Interviewer: How does a nanobody grip a site where a helix face of small, nonpolar side chains lies beside loops carrying both kinds of charge?

Designer: That is the problem posed by this response regulator receiver domain-containing protein from Actinomycetes. Nonpolar surface calls for a close fit, while charged groups need partners or access to water. Every structure and outcome here is a computed prediction, untested by experiment.

Interviewer: The target sequence is MRVLIVEDEPYLAEAIRHGLRLEAIAADIAGDGDTALELLGVNAYDIAVLDRDIPGPSGDAVAAHIVASGSGLPILMLTAADRLDDKATGSTTRRPDSSSALMTI

The starting nanobody is QVQLQESGGGLVQAGGSLRLSCVASGRTLSDLVNVWFRQAPGKERKFVAAIGSRGISYAESVKGRFTISRDNAKNTVHLQMNSLKPEDTAVYYCHSYDIDANEQYWGKGTQVTVSS

Structure prediction before any mutation:
């Protein structure tokens, strides 16, 4: 299983990757939308974790690209509440199942 | 029922300009992520430009030449394409995505052909 983390705040991005590593889950980090789109073009992922506020194409634009591709890649959108409590429950702006992102991986 | 309709395509000489429009009915475009994609013959569909509440972005190959904008009063998204090159030849698609509802909408596409 391989996760793409799209987050420009490096401490948060590494915290998410570290939490996934404890569950033996590999993750790549993209610090901006351009890098995210590049990585999506060259790698296959099982889940994308997106911050809406990133440099370059926004997390919303990256999400639109993923959906348009038809790959079916699940998307978890980060919120301010997620940054405070993402290990216990994940929450995105999109889906009820976002509260269990780490549990479903 | 949400419908997207593109217009403004056509044949233009290299170095020329075209302005594409995408008019929506059934939804307000300012609530959505609005994207232009293009597809050259035999190629995969490629991202061109996006506009949404979080800002505007462009593919590297079109930066400085293309401008995306939205006219909320007319519920229309535009793509101003300047300094056109033969490699810009493609069918251009309007795409709108409701991130909260996980619903997407597509136009039928408009052909842009850039001759040398």
């Amino acid at each position: 299983m391989r996760v793409l983390i799209v987050e420009d705040e490096p401490y948060l991005a590494e915290a998410i990757r570290h939490g996934l590593r404890l569950e033996a889950i590999a993750a790549d980090i993209a610090g901006d939308g351009d890098t995210a789109l590049e990585l999506l073009g060259v790698n296959a992922y099982d889940i994308a974790v997106l911050d809406r506020d990133i440099p370059g194409p926004s997390g919303d634009a990256v999400a639109a690209h993923i959906v348009a591709s038809g790959s079916g890649l699940p998307i978890l959108m980060l919120t301010a509440a997620d940054r405070l409590d993402d290990k216990a429950t994940g929450s995105t702006t999109r889906r009820p199942d976002s509260s269990s992102a780490l549990m479903t991986i | 029922q949400v419908q997207l309709q593109e217009s403004g395509g056509g044949l233009v000489q290299a170095g020329g300009s075209l302005r594409l429009s995408c008019v929506a009915s059934g939804r307000t475009l300012s609530d959505l992520v609005n994207v232009w994609f293009r597809q050259a013959p035999g190629k995969e569909r490629k991202f061109v430009a996006a506009i949404g509440s979080r800002g505007i972005s462009y593919a590297e190959s079109v930066k400085g030449r293309f401008t995306i904008s939205r006219d909320n009063a007319k519920n229309t998204v535009h793509l101003q394409m300047n300094s056109l090159k033969p490699e810009d030849t493609a069918v251009y698609y309007c795409h709108s995505y409701d991130i909260d509802a996980n619903e997407q909408y597509w136009g039928k596409g408009t052909q842009v052909t850039v001759s040398s």

Numbering runs sequentially along each chain, without an antibody scheme. Each candidate mutates the incumbent, the best binder so far. What does Val33Met/Asn102Asp do?

Designer: It is predicted to be deleterious. The binder's Val33, in CDR1, rests against target Asp60, while its Asn102, in CDR3, only grazes target Val67. The candidate has no reliable pose. A longer side chain could crowd the helix, or a new charge could be poorly accommodated, but the two effects cannot be separated.

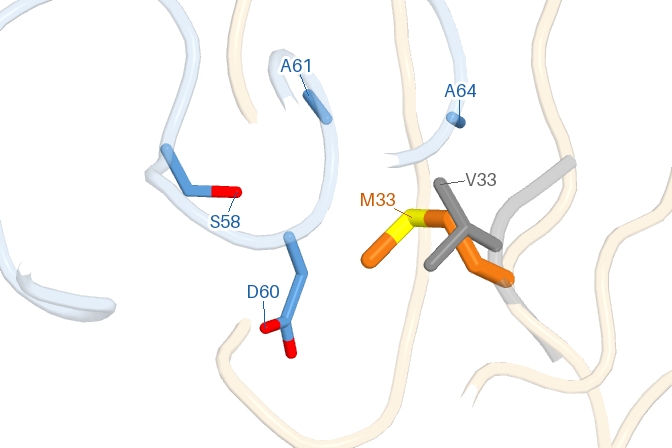
Val33Met near target Ser58, Asp60, Ala61 and Ala64, with the old side chain gray, the new one orange and target residues blue. Each close-up shows one of several predicted models, with close polar atoms joined by dashes; the text follows the consensus of the predictions, so the two can differ.

Interviewer: What about Tyr97Asn, in CDR3?

Designer: The modelled interaction gets much weaker. The binder's tyrosine covers Ala63, Ala64 and Val67 on the target helix, and with asparagine no dependable binding arrangement emerges. A small polar amide is probably a poor substitute for a broad ring on that nonpolar patch.

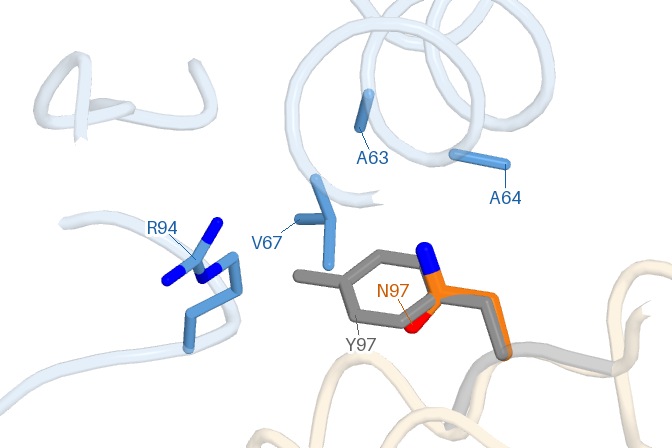
Tyr97Asn, laid onto the earlier design's pose, with target Ala63, Ala64, Val67 and Arg94.

Interviewer: And Arg54Tyr/His95Phe?

Designer: The modelled interaction gets much stronger, and this becomes the incumbent. In CDR2, the binder's Arg54 forms a salt bridge with target Asp53 and touches Ser58 and Asp60. Tyrosine gives up the bridge and lies against target Arg52, Asp53 and Asp60. In CDR3, Phe95 meets target Ala64 and Ala68, just as histidine does. A less polar ring plausibly suits those alanines, and tyrosine offers the loop a flat surface without a charge, but neither mutation can take the credit alone.

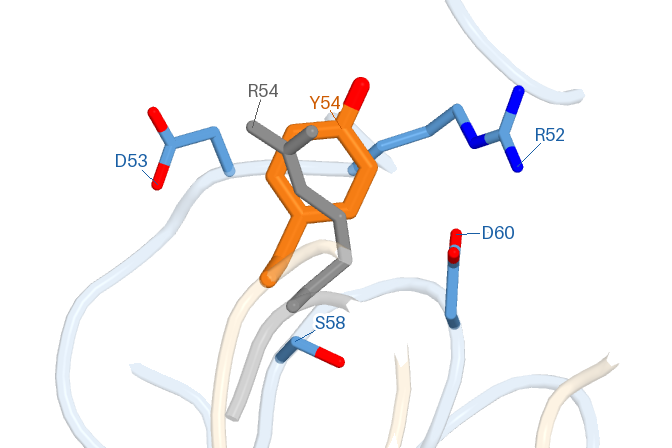
Arg54Tyr beside target Arg52, Asp53, Ser58 and Asp60.

Interviewer: How does Gly52Asp fare in CDR2?

Designer: It is predicted to be beneficial and is carried forward. The binder's glycine makes no consistent contact, whereas aspartate hydrogen-bonds to target Ser58. The binder's Val33 also gains contact with target Ala64. The new bond may anchor CDR2 and help seat the binder against the helix.

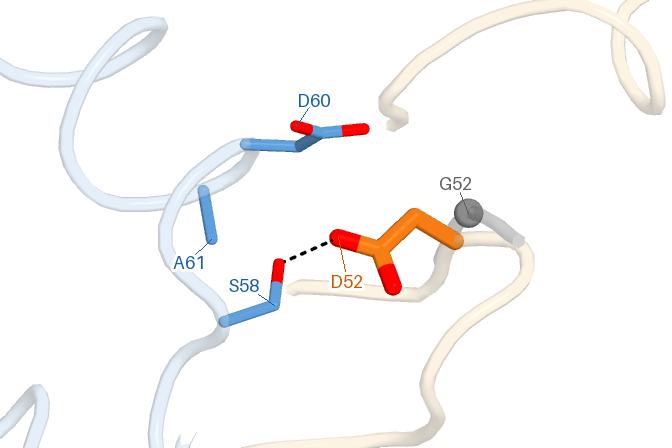
Gly52Asp with target Ser58, Asp60 and Ala61.

Interviewer: What happens with Tyr54Phe/Tyr97Arg?

Designer: The pair is predicted to be strongly deleterious. In the incumbent, Tyr54 lies against target Arg52, Asp53, Ser58 and Asp60, and Tyr97 covers the nonpolar helix patch. The candidate cannot be placed with confidence. It loses a hydroxyl near polar residues and brings a charge to a nonpolar surface, and either might hurt.

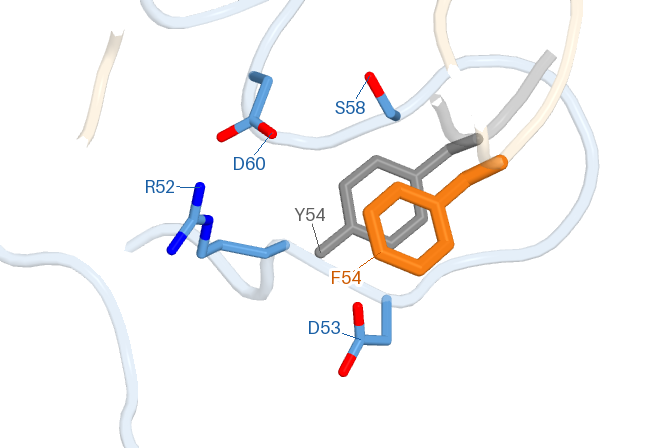
Tyr54Phe alongside target Arg52, Asp53, Ser58 and Asp60.

Interviewer: And Val33Tyr/Asn102Leu?

Designer: The result is a much weaker modelled interaction, with no trustworthy pose. The binder's Val33 now sits against target Asp60, Ala61 and Ala64, where a tyrosine ring may simply not fit. Its Asn102 makes only glancing contact with target Val67, though a cost from leucine cannot be excluded.

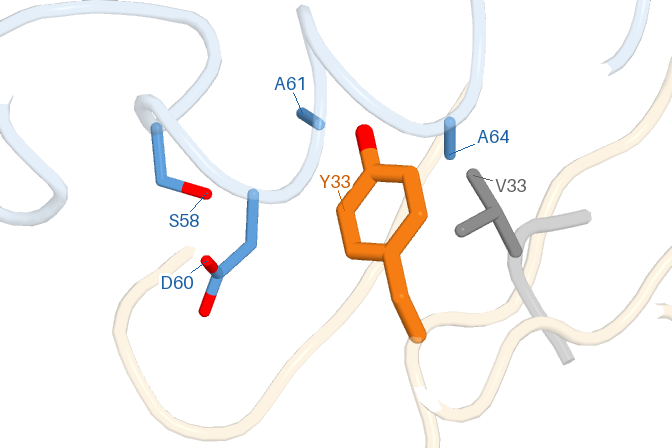
Val33Tyr with target Ser58, Asp60, Ala61 and Ala64.

Interviewer: What comes of Ser57Arg/Tyr97Phe?

Designer: The modelled interaction weakens sharply. In CDR2, the binder's Arg57 keeps serine's contact with target Pro57 and adds a salt bridge to target Asp34. Its Phe97 covers target Ala63, Ala64 and Val67, as tyrosine does. These contacts do not explain the loss, and they show that an extra salt bridge is no guarantee of a better design.

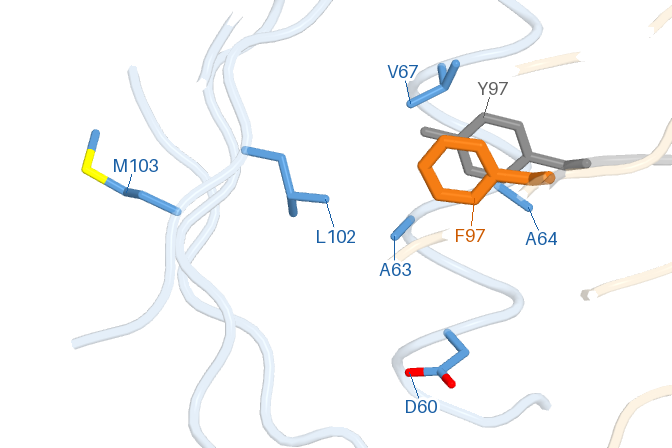
Tyr97Phe with target Asp60, Ala63, Ala64, Val67, Leu102 and Met103.

Interviewer: How about Val35Thr/Tyr54Asn?

Designer: That combination is predicted to be markedly deleterious. The binder's position 35, in CDR1, just brushes target Ala64 with either side chain. Its Asn54 keeps only target Ser58, losing tyrosine's contacts with Arg52, Asp53 and Asp60. The reduced coverage is the likelier cause, although threonine may contribute.

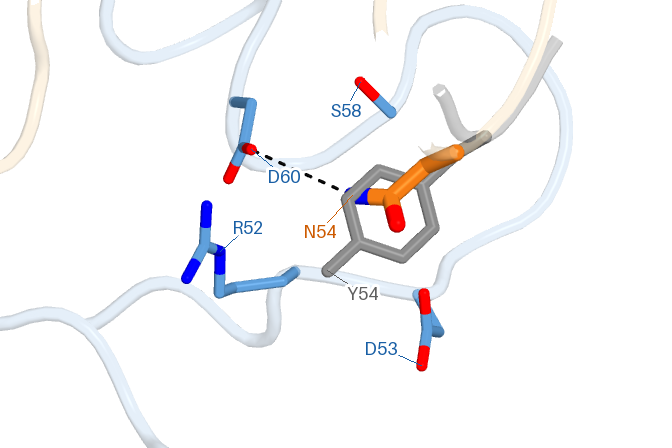
Tyr54Asn near target Arg52, Asp53, Ser58 and Asp60.

Interviewer: What does Val33Ala/Tyr54Glu give?

Designer: It gives a far weaker modelled interaction. The binder's Ala33 retains target Asp60 and Ala61 but no longer reaches Ala64. Glu54 leaves tyrosine's site, touching target Pro57 and Ser58 and making a backbone-to-backbone hydrogen bond with Gly56. The binder's Asp52 gains contact with target Pro57 and a bond to the Ser58 backbone, and its Ser57 bonds to target Asp34. Repulsion from the target's aspartates may displace the glutamate, and the new bonds apparently cannot offset the lost packing.

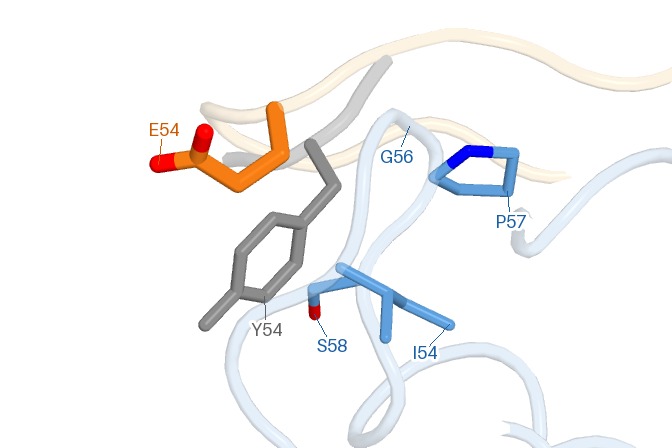
Tyr54Glu, with the old binder laid onto the new pose, near target Ile54, Gly56, Pro57 and Ser58.

Interviewer: And Tyr97Arg/Asn102Gln, both in CDR3?

Designer: Together they are predicted to be highly deleterious. The binder gives up its ring over target Ala63, Ala64 and Val67, lengthens an amide that hardly meets Val67, and has no convincing pose. Arginine at 97 is never tried alone, but both candidates containing it agree with Tyr97Asn in suggesting that this patch prefers a nonpolar surface.

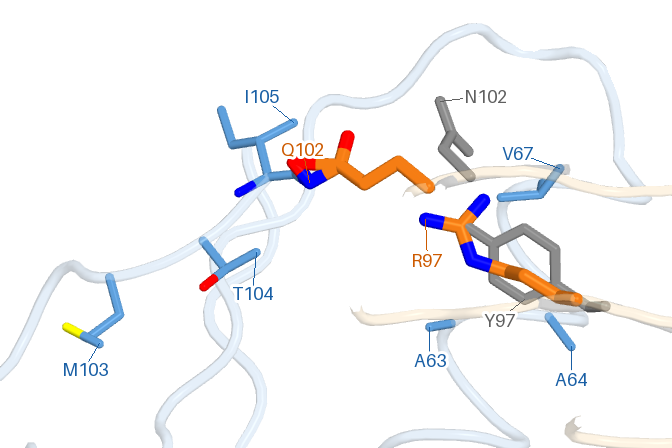
Tyr97Arg/Asn102Gln with target Ala63, Ala64, Val67, Met103, Thr104 and Ile105.

Interviewer: What is the effect of Tyr54Arg/Asp100Arg?

Designer: The modelled interaction becomes much weaker, and the pose is uncertain. The binder loses Tyr54's broad contact with the target loop, while Asp100, in CDR3, starts out at the fringe of target Arg52 and Ser99. Two new positive charges near that arginine could be repelled. Since the starting design docks with Arg54, that residue alone need not explain the lost pose.

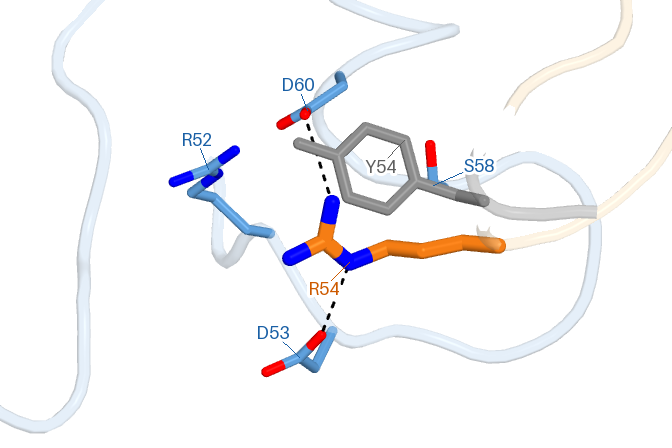
Tyr54Arg with target Arg52, Asp53, Ser58 and Asp60.

Interviewer: What about Val33Ser by itself?

Designer: It is predicted to be deleterious. The binder's serine keeps target Asp60 but loses valine's contacts with Ala61 and Ala64. In the framework, Phe37 picks up target His65, and Phe47 picks up target Leu37 and Pro57, without making up the difference. This isolates position 33 and suggests that valine's methyl groups usefully fill the space beside the alanines.

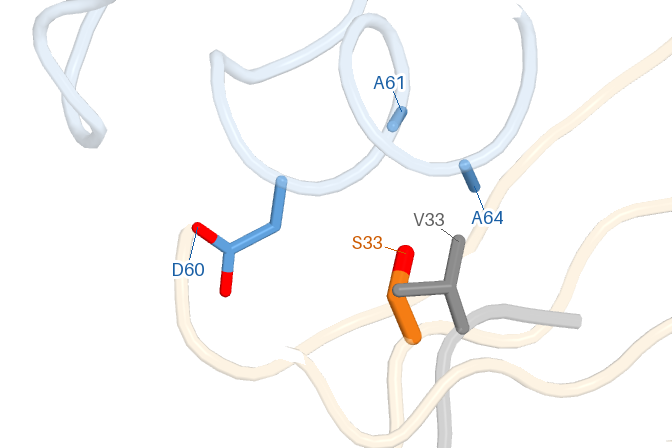
Val33Ser against target Asp60, Ala61 and Ala64.

Interviewer: And Phe95Leu/Gln104Pro, in CDR3?

Designer: Here the modelled interaction is much weaker. The binder's Leu95 touches target Ala64 but loses phenylalanine's reach to Ala68, and its Val33 loses Ala64. Pro104 touches target Val67, as glutamine does, and the same framework contacts appear as with Val33Ser. Leucine may cover too little of the helix, or proline may distort the binder's loop.

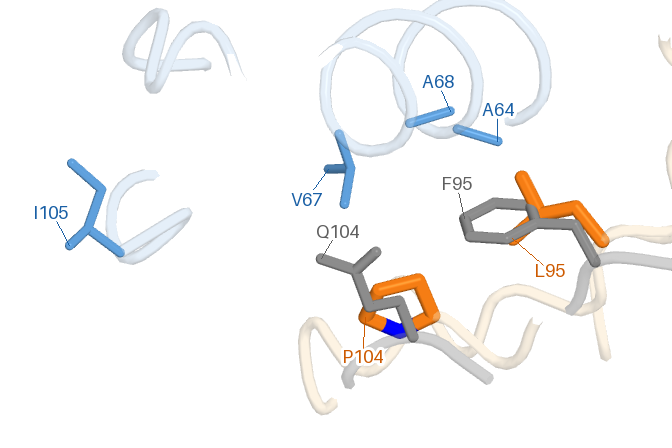
Phe95Leu/Gln104Pro with target Ala64, Val67, Ala68 and Ile105.

Interviewer: How does Phe95Ile fare?

Designer: A strongly deleterious effect is predicted. The binder's phenylalanine spans target Ala64 and Ala68, while isoleucine yields no credible pose. Both are hydrophobic, so shape probably matters: a shorter side chain that branches near the backbone cannot reproduce a flat ring.

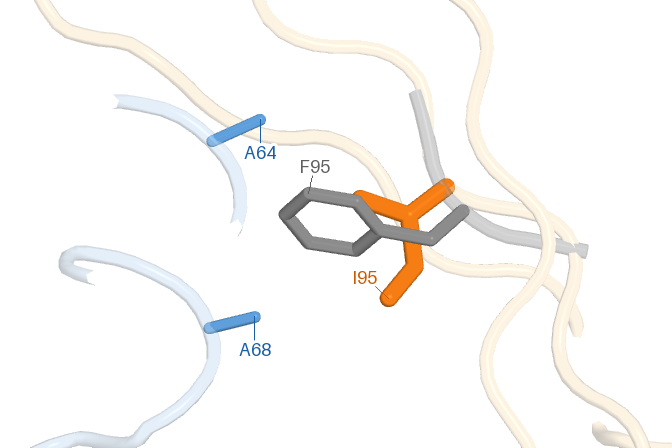
Phe95Ile beside target Ala64 and Ala68.

Interviewer: What does Val33Ile/Asp52Ile do?

Designer: It greatly weakens the modelled interaction and leaves the docking unresolved. Isoleucine at the binder's position 52 cannot make aspartate's hydrogen bond to target Ser58. At 33, it adds bulk where valine already meets target Asp60, Ala61 and Ala64. Either change could be responsible.

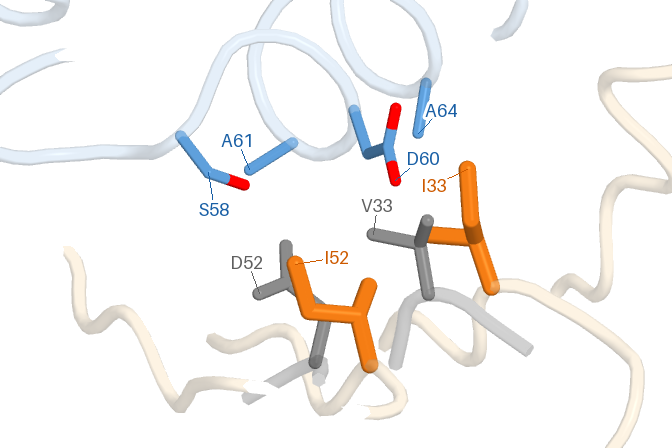
Val33Ile/Asp52Ile with target Ser58, Asp60, Ala61 and Ala64.

Interviewer: And Tyr97Phe/Ile99Val, in CDR3?

Designer: This pair is predicted to be beneficial, and it becomes the incumbent. The binder's Phe97 keeps target Ala63, Ala64 and Val67 and adds Ile105. Val99 retains isoleucine's contacts with target Asp60 and Met77. Nearby, the binder's Asp100 gains a salt bridge to target Arg52, and its Asn102 meets target Ile105. Trimming both side chains may let CDR3 settle closer. Tyr97Phe also appears in the much weaker candidate with Ser57Arg, so its accompanying mutation seems to matter, and its own contribution is unknown.

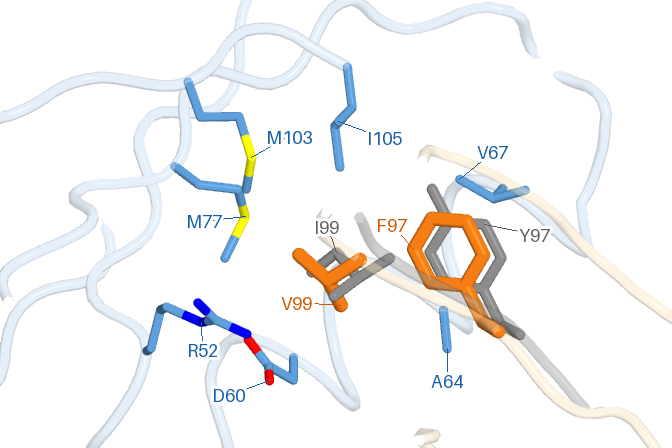
Tyr97Phe/Ile99Val with target Arg52, Asp60, Ala64, Val67, Met77, Met103 and Ile105.

Interviewer: What about Phe95Glu?

Designer: The modelled interaction gets far weaker. Where the binder's ring covers target Ala64 and Ala68, glutamate only skims Ala64. Its Val33 loses target Ala64 too, and both Phe97 and Asn102 lose target Ile105. A carboxylate is costly to bury against alanines, and the wider losses suggest that the ring helps hold its neighbours in place.

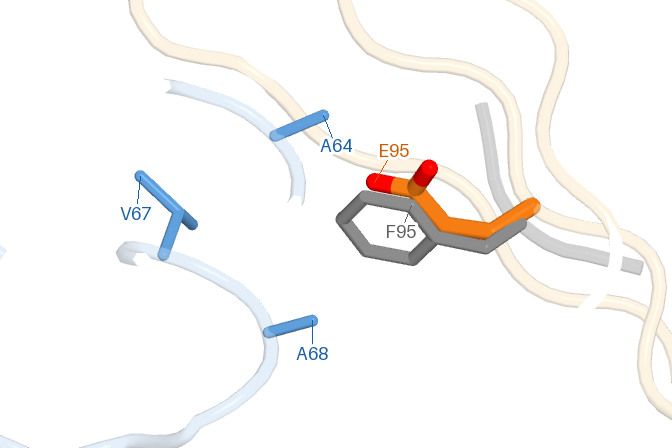
Phe95Glu near target Ala64, Val67 and Ala68.

Interviewer: Which design comes out best overall?

Designer: It is the one carrying Gly52Asp/Arg54Tyr/His95Phe/Tyr97Phe/Ile99Val, with a confidently modelled interface and a predicted interaction much stronger than at the start.

Its sequence is QVQLQESGGGLVQAGGSLRLSCVASGRTLSDLVNVWFRQAPGKERKFVAAIDSYGISYAESVKGRFTISRDNAKNTVHLQMNSLKPEDTAVYYCFSFDVDANEQYWGKGTQVTVSS

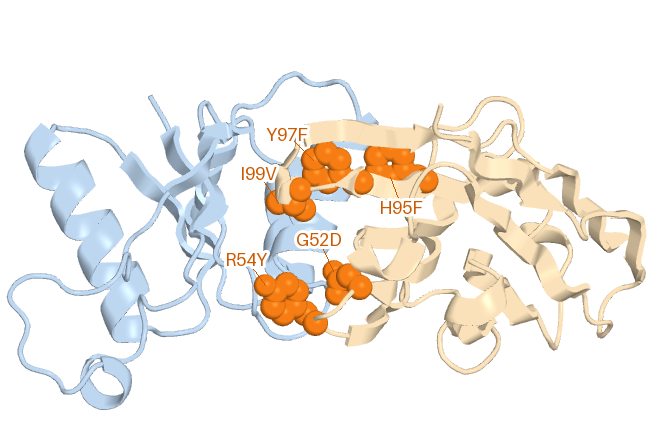
The whole final complex, with the target pale blue, the binder pale orange and side chains that differ from the start as orange spheres.

Interviewer: So what does this target want from a binder?

Designer: The predictions favor aromatic cover for its nonpolar helix face, with the binder's Phe95 over target Ala64 and Ala68 and its Phe97 over target Ala63, Ala64, Val67 and Ile105. Compact valines sit alongside, at 33 against target Asp60, Ala61 and Ala64, and at 99 against target Asp60 and Met77. The framework's Phe37, Arg45 and Trp106 gather around target Ala68.

At the polar edge, they favor the binder's Tyr54 across the charged loop and its Asp52 bonding to target Ser58, despite the nearby like charge of target Asp60. The binder's Asp100 pairs with target Arg52.

They argue against glutamate or isoleucine at 95, small polar or charged residues at 97, and serine at 33. With less certainty, because those mutations come in pairs, they also discourage enlarging Val33 or replacing Tyr54. Above all, they favor preserving close packing on the helix, since new contacts elsewhere do not make up for its loss in these candidates.